Designing a minibinder against Pep a2

The target is Pep a2, a protein from Streptomyces, and the sequence used here may be a single domain of it. The binding site lies mainly on beta strands and their connecting loops, which offer both aromatic side chains to pack against and backbone groups for hydrogen bonding.

Target sequence: MKTAAPCTYHLDVDVSPERAGQVRRILAAHLRHWGLETLVEPVGEGAELLLNAIDRHAVDKRAAIEMWWNGHHLITAVAEHDPDLRPDQDLRACLTRLAATSDGWGCCATAGGAKVIWFSRRARTGRHAVLIPVRPVPGLRTSLDLPRATPA

Starting binder, 64 residues: MKAEDFEGMSEEEGREFAKKLKRLIDKAKSRKEWIELMNQKYLLLRFLFFKFGVVDLLFNISKR

Co-folded model of the target and the binder:
């Protein structure tokens, strides 16, 4: 391990109207785990907006969502696997709403040709939000069982 | 292309590479070339975000 790793989360989803609600709950749980309660609603709304656009226009309904947290900014990226990479049309309406509810957005493509749209939110950490996470990760203890004798 | 392809790159070098990628994307002559360059941009921006906390390049280079 080079340094304290930033947080990422990846979710694959088959897009449907029913799955959008499930996705919002899953993202909310991970955001709460990261101490980002204030981002739960806007991130869920942004992700759902993009997933609904995929549901309306993609032939291949498979999508991927990633969240990248670096301690100050959260990036939410939604990728669709439609080989037709034409942005624009209905997507422009979605991007207008994302711009109104986010600190920024961008787009790119993956090596497989998947279209990726991301949006960002800056988060204020509370006075004690940078404290060591107290929620247990299976098989991990912070300071009780693992003295750092080696530089790893 | 993986994060190891950017190993040792400074923030300044990464920003210069992002400018180069933008020019190459603008001059791309095929859909396949465009996709490859956009993917390099994606990987570079992810690297700069996690390594150096760079966020401004993740947007469509727009400022608020």
């Amino acid at each position: 391990m080079k340094t304290a790793a930033p947080c990422t989360y990846h979710l694959d989803v088959d897009v449907s109207p029913e799955r959008a609600g499930q996705v919002r709950r899953i993202l909310a749980a991970h955001l709460r785990h990261w101490g980002l309660e204030t981002l739960v609603e806007p991130v869920g709304e942004g992700a759902e907006l993009l997933l609904n656009a995929i549901d309306r226009h993609a032939v291949d309904k498979r999508a991927a969502i990633e969240m990248w947290w670096n301690g100050h900014h959260l990036i939410t990226a939604v990728a669709e696997h439609d080989p037709d990479l034409r942005p624009d049309q209905d997507l422009r309406a979605c991007l207008t709403r994302l711009a109104a509810t986010s600190d920024g957005w961008g787009c790119c493509a993956t090596a497989g040709g998947a279209k990726v749209i991301w949006f960002s939110r800056r988060a204020r950490t509370g006075r004690h939000a940078v404290l060591i996470p107290v929620r247990p990760v299976p098989g991990l203890r912070t300071s009780l069982d693992l003295p750092r004798a080696t530089p790893a | 292309m993986k994060a190891e392809d950017f190993e040792g790159m400074s923030e300044e070098e990464g920003r210069e590479f992002a400018k180069k990628l933008k020019r190459l994307i603008d001059k791309a002559k095929s859909r396949k070339e465009w996709i490859e360059l956009m993917n390099q941009k994606y990987l570079l921006l992810r690297f700069l975000f996690f390594k150096f906390g760079v966020v401004d390049l993740l947007f469509n280079i727009s400022k608020r």

Every structure and binding outcome here comes from computation, with nothing measured in the laboratory.

The starting binder meets the site with its second helix and the loop that follows. Along the helix, binder Y42, L45, R46, F49 and F50 cover the area around target W68 and W118, while in the loop, binder N60 pairs its backbone with that of target W105. Each variant is made from, and compared with, the best design so far, called the template.

1. The F49D variant is predicted to perform worse than the template. Binder F49 sits on the second helix and rests against target W68, N70, H73 and I75. With aspartate there, the binder cannot be placed reliably. A short, charged side chain probably covers this largely nonpolar patch poorly and is costly to remove from water.

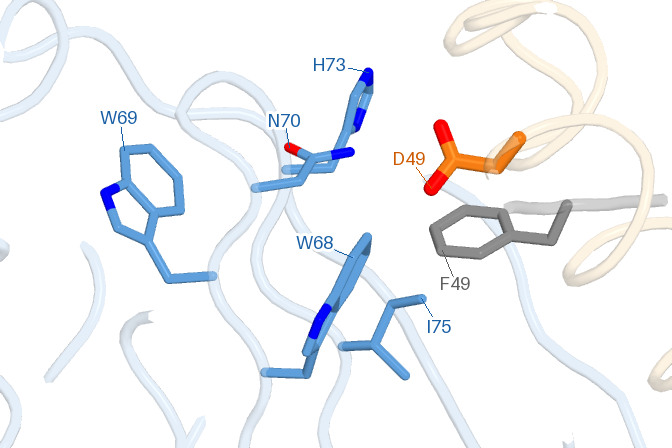
F49D near target W68, N70, H73 and I75, with the old side chain in gray, the new one in orange and target residues in blue. In every panel, a dashed line is a polar contact in that particular model; only those that persist from model to model count as bonds in the text.

2. When introduced into this binder, Y42F has little effect on predicted binding, and the template stays. Binder Y42, on the same helix, touches target W68, C108 and W118, and phenylalanine keeps the contacts with W68 and C108. The tyrosine hydroxyl therefore seems dispensable here.

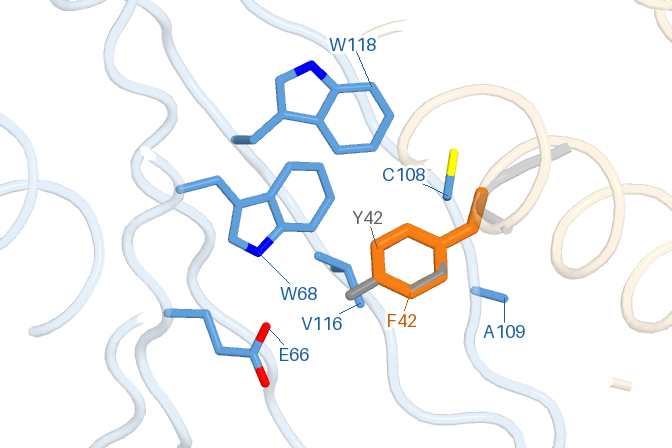
Y42F beside target W68, C108 and W118.

3. Together, F50R and V55P make predicted binding weaker. In the template, helix residue F50 lies against target P6, T8 and W68, and loop residue V55 meets target H73. The variant has no dependable bound arrangement. Arginine adds charge where a ring packed, and proline restricts the backbone, so either could be responsible.

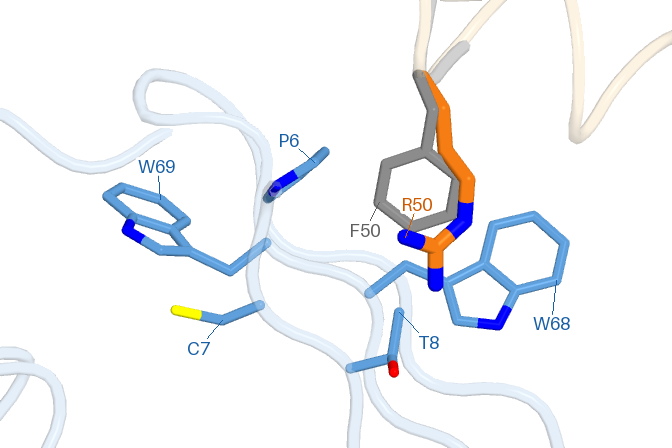
F50R near target P6, T8 and W68.

4. The binder bearing Y42A is predicted to underperform the template. Alanine removes the ring that reached target W68, C108 and W118, and the binder's placement becomes uncertain. Since phenylalanine is tolerated, the likely loss is side-chain bulk.

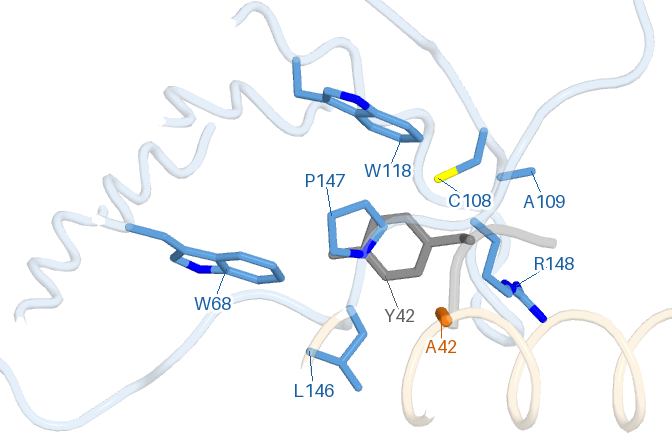
Y42A with target W68, C108 and W118.

5. Against the target, the F49N variant does worse than the template in the prediction. No trustworthy arrangement replaces the ring's packing on target W68, N70, H73 and I75. Asparagine is neutral, so charge alone is unlikely to explain the aspartate result: both side chains are small and polar.

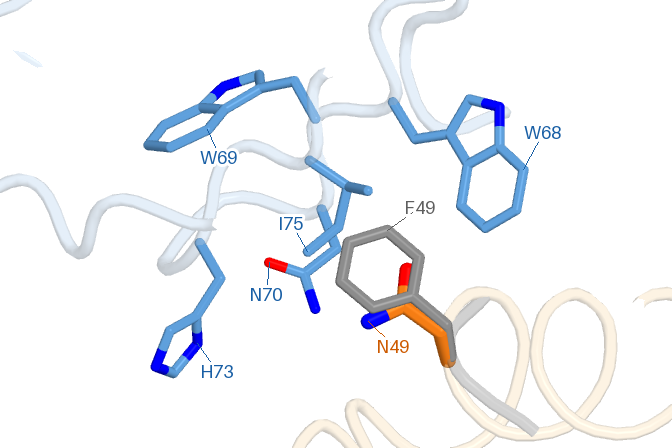
F49N among target W68, N70, H73 and I75.

6. Introducing F59Y leaves predicted binding about the same, and it is not kept. Binder F59, in the loop, lies over target D103, G104 and S120. Tyrosine retains these neighbors and adds a hydrogen bond to S120 as the binder shifts. A new hydrogen bond need not help, perhaps because both partners give up bonds to water to form it.

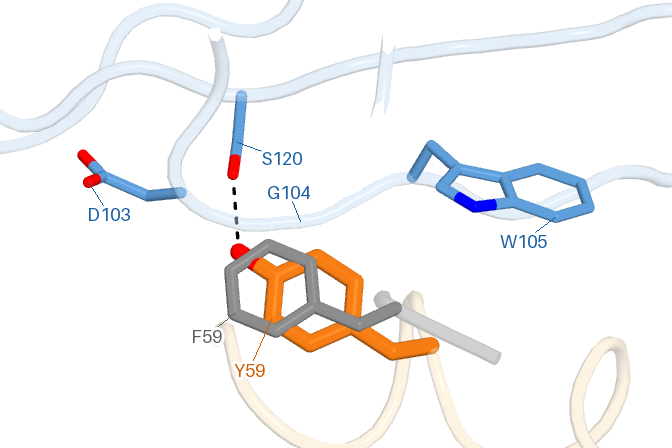
F59Y next to target D103, G104 and S120.

7. L58F makes predicted binding much stronger, and this variant becomes the template. Binder L58, in the loop, touches target I75 and W118 and makes a backbone hydrogen bond to W118. Phenylalanine keeps only the packing on W118, but the binder repositions and its K41 gains a hydrogen bond to the backbone of target C107. The benefit may come from aromatic packing, from the new position, or both.

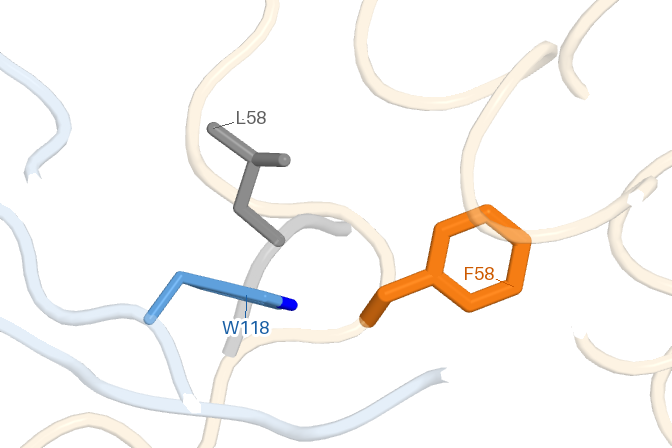
L58F beside target W118.

8. The binder bearing N39D falls far below the template in the prediction. Helix residue N39 lies against target T110 and A111 and hydrogen bonds to the A111 backbone, whereas aspartate only grazes A111. The binder moves, separating its I35 from target G113 and its M38 and K41 from target C107. Asparagine's side chain can donate a hydrogen bond and aspartate's cannot, which may explain so large an effect from so similar a shape.

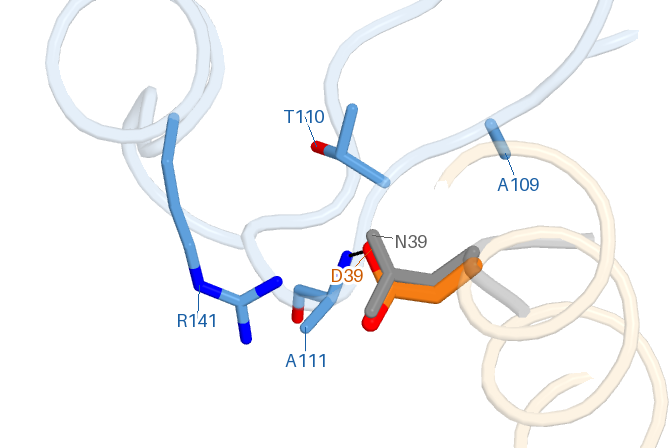
N39D with target A109, T110 and A111.

9. The K63L variant is predicted to perform worse than the template. Binder K63, near the end of the chain, only brushes target D103. The binder shifts, and leucine makes similarly faint contact with target D103 and G104. In this arrangement, it may give up a mild charge attraction without finding a nonpolar partner.

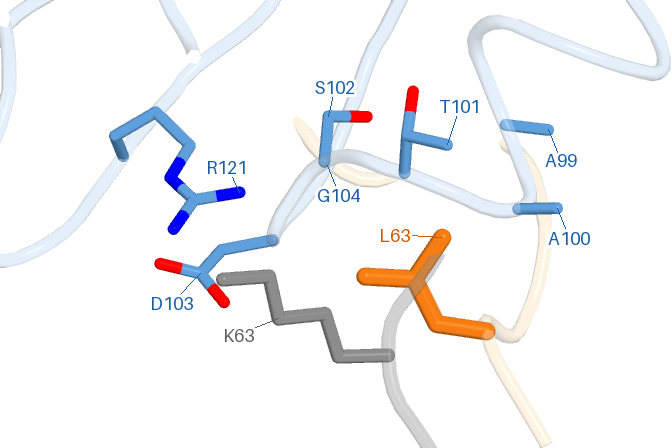
K63L near target D103 and G104.

10. Introduced into the template that now carries F58, F49N greatly impairs predicted binding. Here binder F49 contacts target W68, N70, H73 and I75 and also has a backbone hydrogen bond with N70. Asparagine again leaves the complex poorly defined, so the gain from F58 apparently does not make this ring expendable.

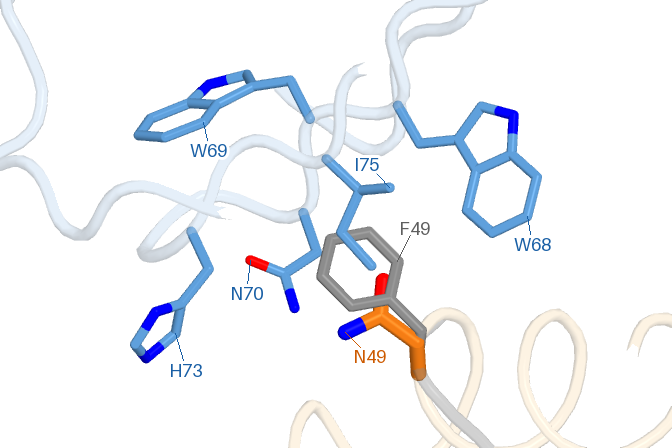
F49N with target W68, N70, H73 and I75.

11. R46V makes modelled binding much weaker. Helix residue R46 lies against target W68, and the valine variant has no reliable placement. The starting binder's salt bridge from R46 to target E66 is already absent in this template. The likelier costs are the loss of a long side chain that reaches the tryptophan and the poorer fit of branched valine in a helix.

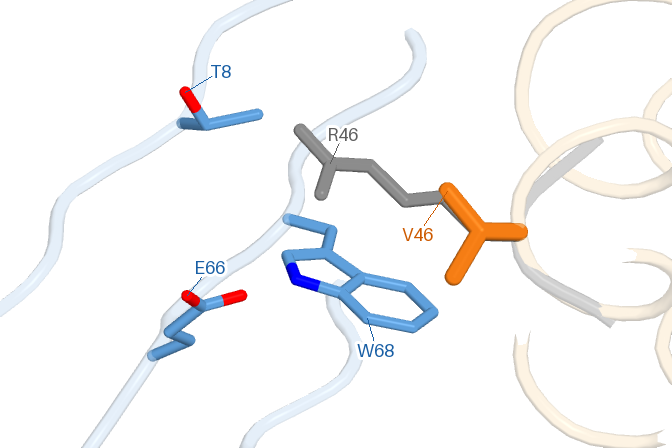
R46V near target T8, E66 and W68.

12. The binder bearing Y42R and I61D is predicted to outperform the template, and both substitutions are carried forward. Binder Y42 had a hydrogen bond to target E66 and contacts with W68 and C108. Arginine instead lies along target C108, T110 and W118 and bonds to the A109 backbone. In the loop, I61 only skimmed target D103 and G104, whereas aspartate meets W105 and G106 and bonds to the C107 backbone. As the binder shifts, its F49 reaches target W69, its S62 meets target G104, and its F58 pairs backbones with target G106. Added bonding to the target backbone is a plausible cause, but neither substitution can be credited alone.

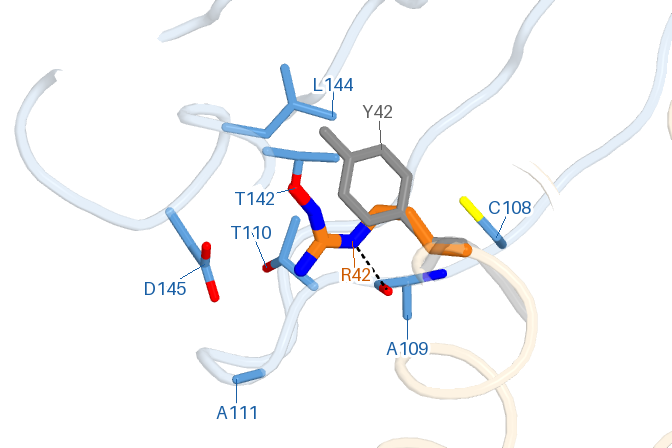
Y42R beside target C108, A109 and T110.

13. The variant with L45F and G53I performs far worse than the template in the prediction. Helix residue L45 touches target W118, but phenylalanine finds no lasting contact. In the loop, G53 grazes target N70, and isoleucine merely grazes N70 and H73. The binder moves, losing the links from its N39, R42 and F49 to target A109, W118 and W69, respectively. Added bulk at either position, or the loss of glycine's flexibility, could be the cause.

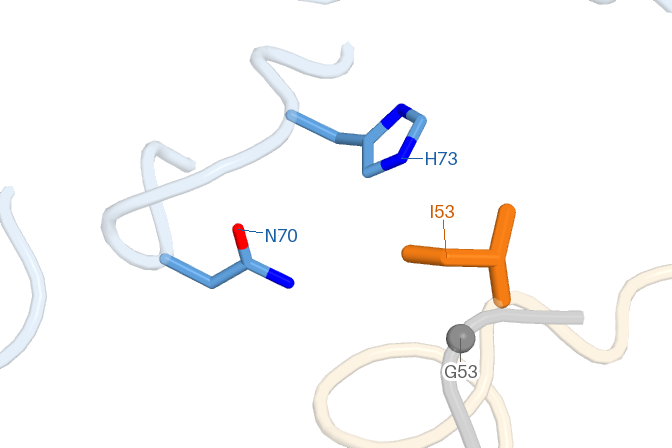
G53I near target N70 and H73.

14. Introduced together, N39W and R46F severely impair predicted binding. In the template, N39 hydrogen bonds to the backbone of target A109 and A111, and R46 rests on target W68. The variant cannot be positioned with confidence. The two effects cannot be separated, though the result agrees with the earlier sensitivity of both positions.

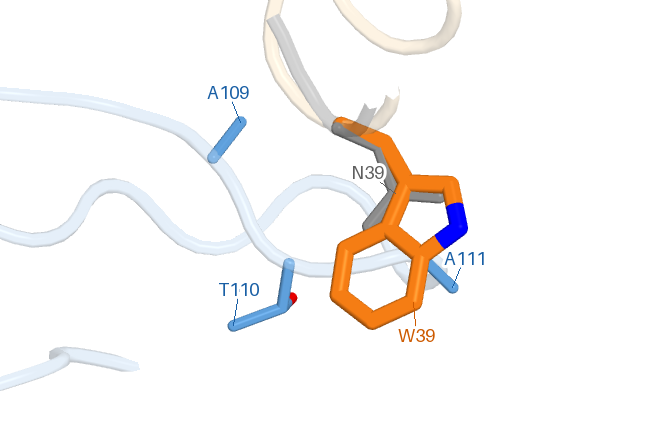
N39W with target A109, T110 and A111.

15. F50G makes predicted binding weaker. Binder F50 covers target P6, T8 and W68, while glycine keeps only a trace of contact with P6. Binder R42 also loses target W118, and binder F49 loses target W69 and its hydrogen bond with N70. The ring probably helps seat its neighbors, and glycine may also loosen the helix.

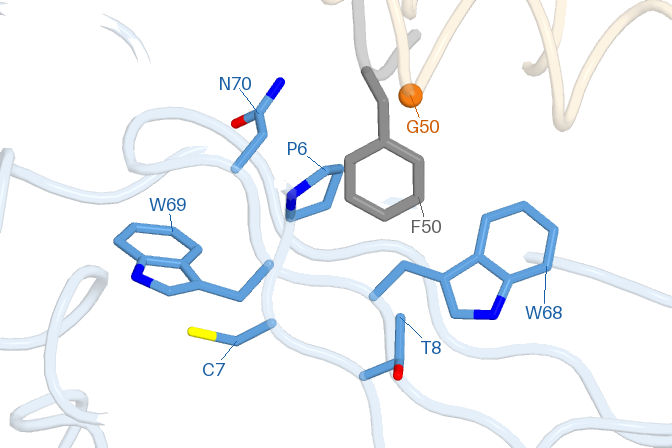
F50G beside target P6, T8 and W68.

16. The binder bearing K41M and V55T is predicted to underperform the template by a wide margin. Methionine lacks the amino group of helix residue K41, and the hydrogen bond to the target C107 backbone disappears. Threonine, like valine, still touches target H73. The binder shifts, its D61 lets go of target G106 and C107, and its F49 loses target W69. These contacts point toward K41M, but a cost from the more polar threonine cannot be excluded.

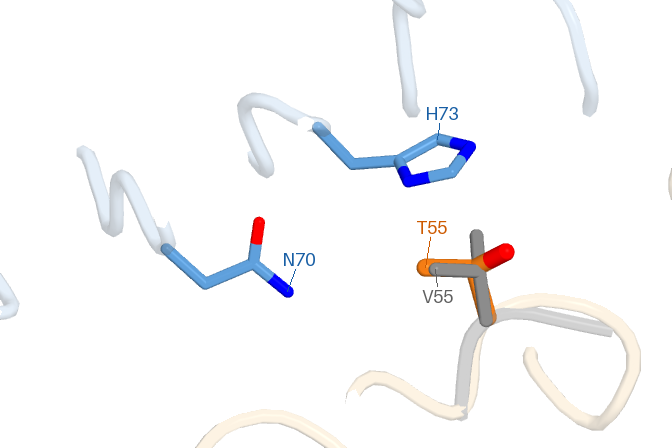
V55T near target N70 and H73.

17. The K63L variant is predicted to perform better than the current template and replaces it. Binder K63 has no lasting contact here, whereas leucine, with the binder repositioned, nestles against target L95 and W105. Binder M38 takes over from N39 in pairing with the target A109 backbone, and binder L45 and F50 gain contacts while R42 and F49 lose some. The same substitution was unfavorable in variant 9, before Y42R and I61D were added. That pair probably brings a nonpolar patch within the leucine's reach.

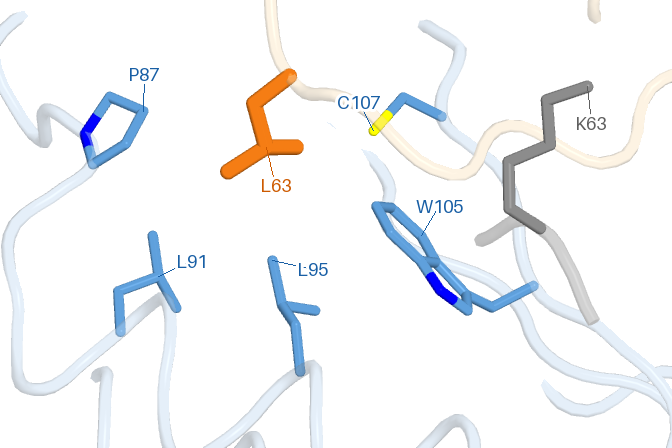
K63L with target L91, L95 and W105.

18. When introduced into this binder, R42N sharply impairs predicted binding. Binder R42 lies along target C108 and T110 and bonds to the A109 backbone, and with asparagine no convincing complex emerges. Taken with the tyrosine, phenylalanine and alanine results, this suggests that the position needs size and reach, which polarity alone cannot replace.

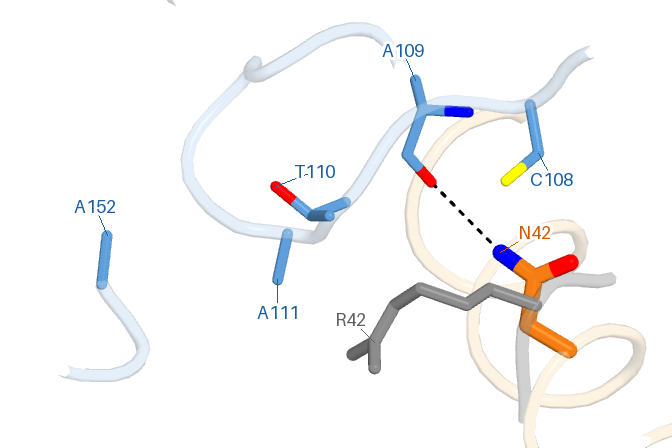
R42N beside target C108, A109 and T110.

19. M9W makes little difference to predicted binding and is not kept. Binder position 9 lies in a loop where neither side chain holds a contact with the target. The binder shifts and trades contacts elsewhere: its F58 gains target W68 and I75, for example, while its F59 loses target W118. The contacts do not explain how the substitution causes this.

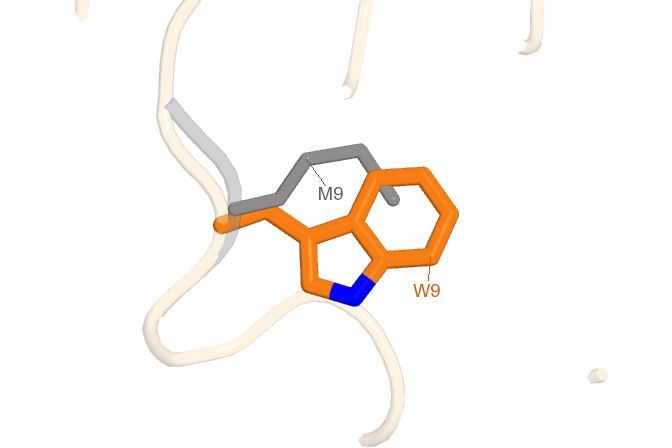
M9W, with no target residue close enough to be drawn.

The best design overall is variant 17, which carries Y42R, L58F, I61D and K63L. It is predicted to bind far better than the starting binder, and its interface is modelled with confidence.

Final binder: MKAEDFEGMSEEEGREFAKKLKRLIDKAKSRKEWIELMNQKRLLLRFLFFKFGVVDLFFNDSLR

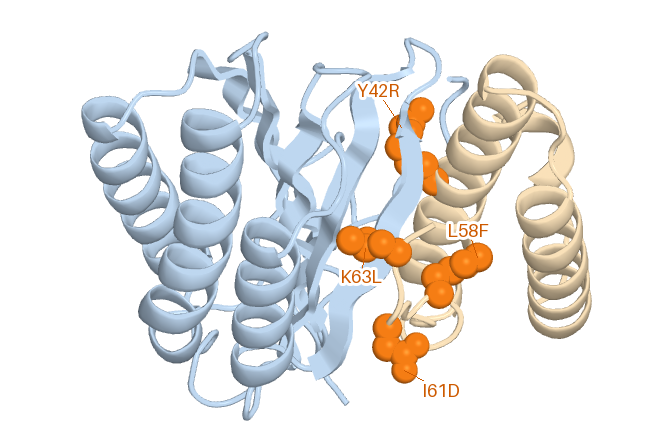
The whole final complex, with the target in pale blue, the binder in pale orange and the side chains that differ from the start as orange spheres.

The predictions favor a helix that covers the area around target W68 and W118 with large side chains: phenylalanines at binder positions 49 and 50 and a long arginine at 46. Leucine at 45 also packs there, although it was only changed alongside another residue. Toward target C107 to A111, they favor side chains that can donate hydrogen bonds to the backbone, namely binder N39, K41 and R42, with K41 likewise tested only in a pair.

In the binder's loop, the predictions favor phenylalanine at 58 and, once R42 and D61 are present, leucine at 63 against target L95 and W105. Binder V55, F59 and N60 supply the other loop contacts. F58 and D61 are not among the main contacts of the final complex, so they may act by shaping the loop.

The predictions disfavor shrinking binder positions 42, 46, 49 or 50, placing aspartate at 39 or 49, and adding nonpolar bulk at the interface where it has nothing to pack against.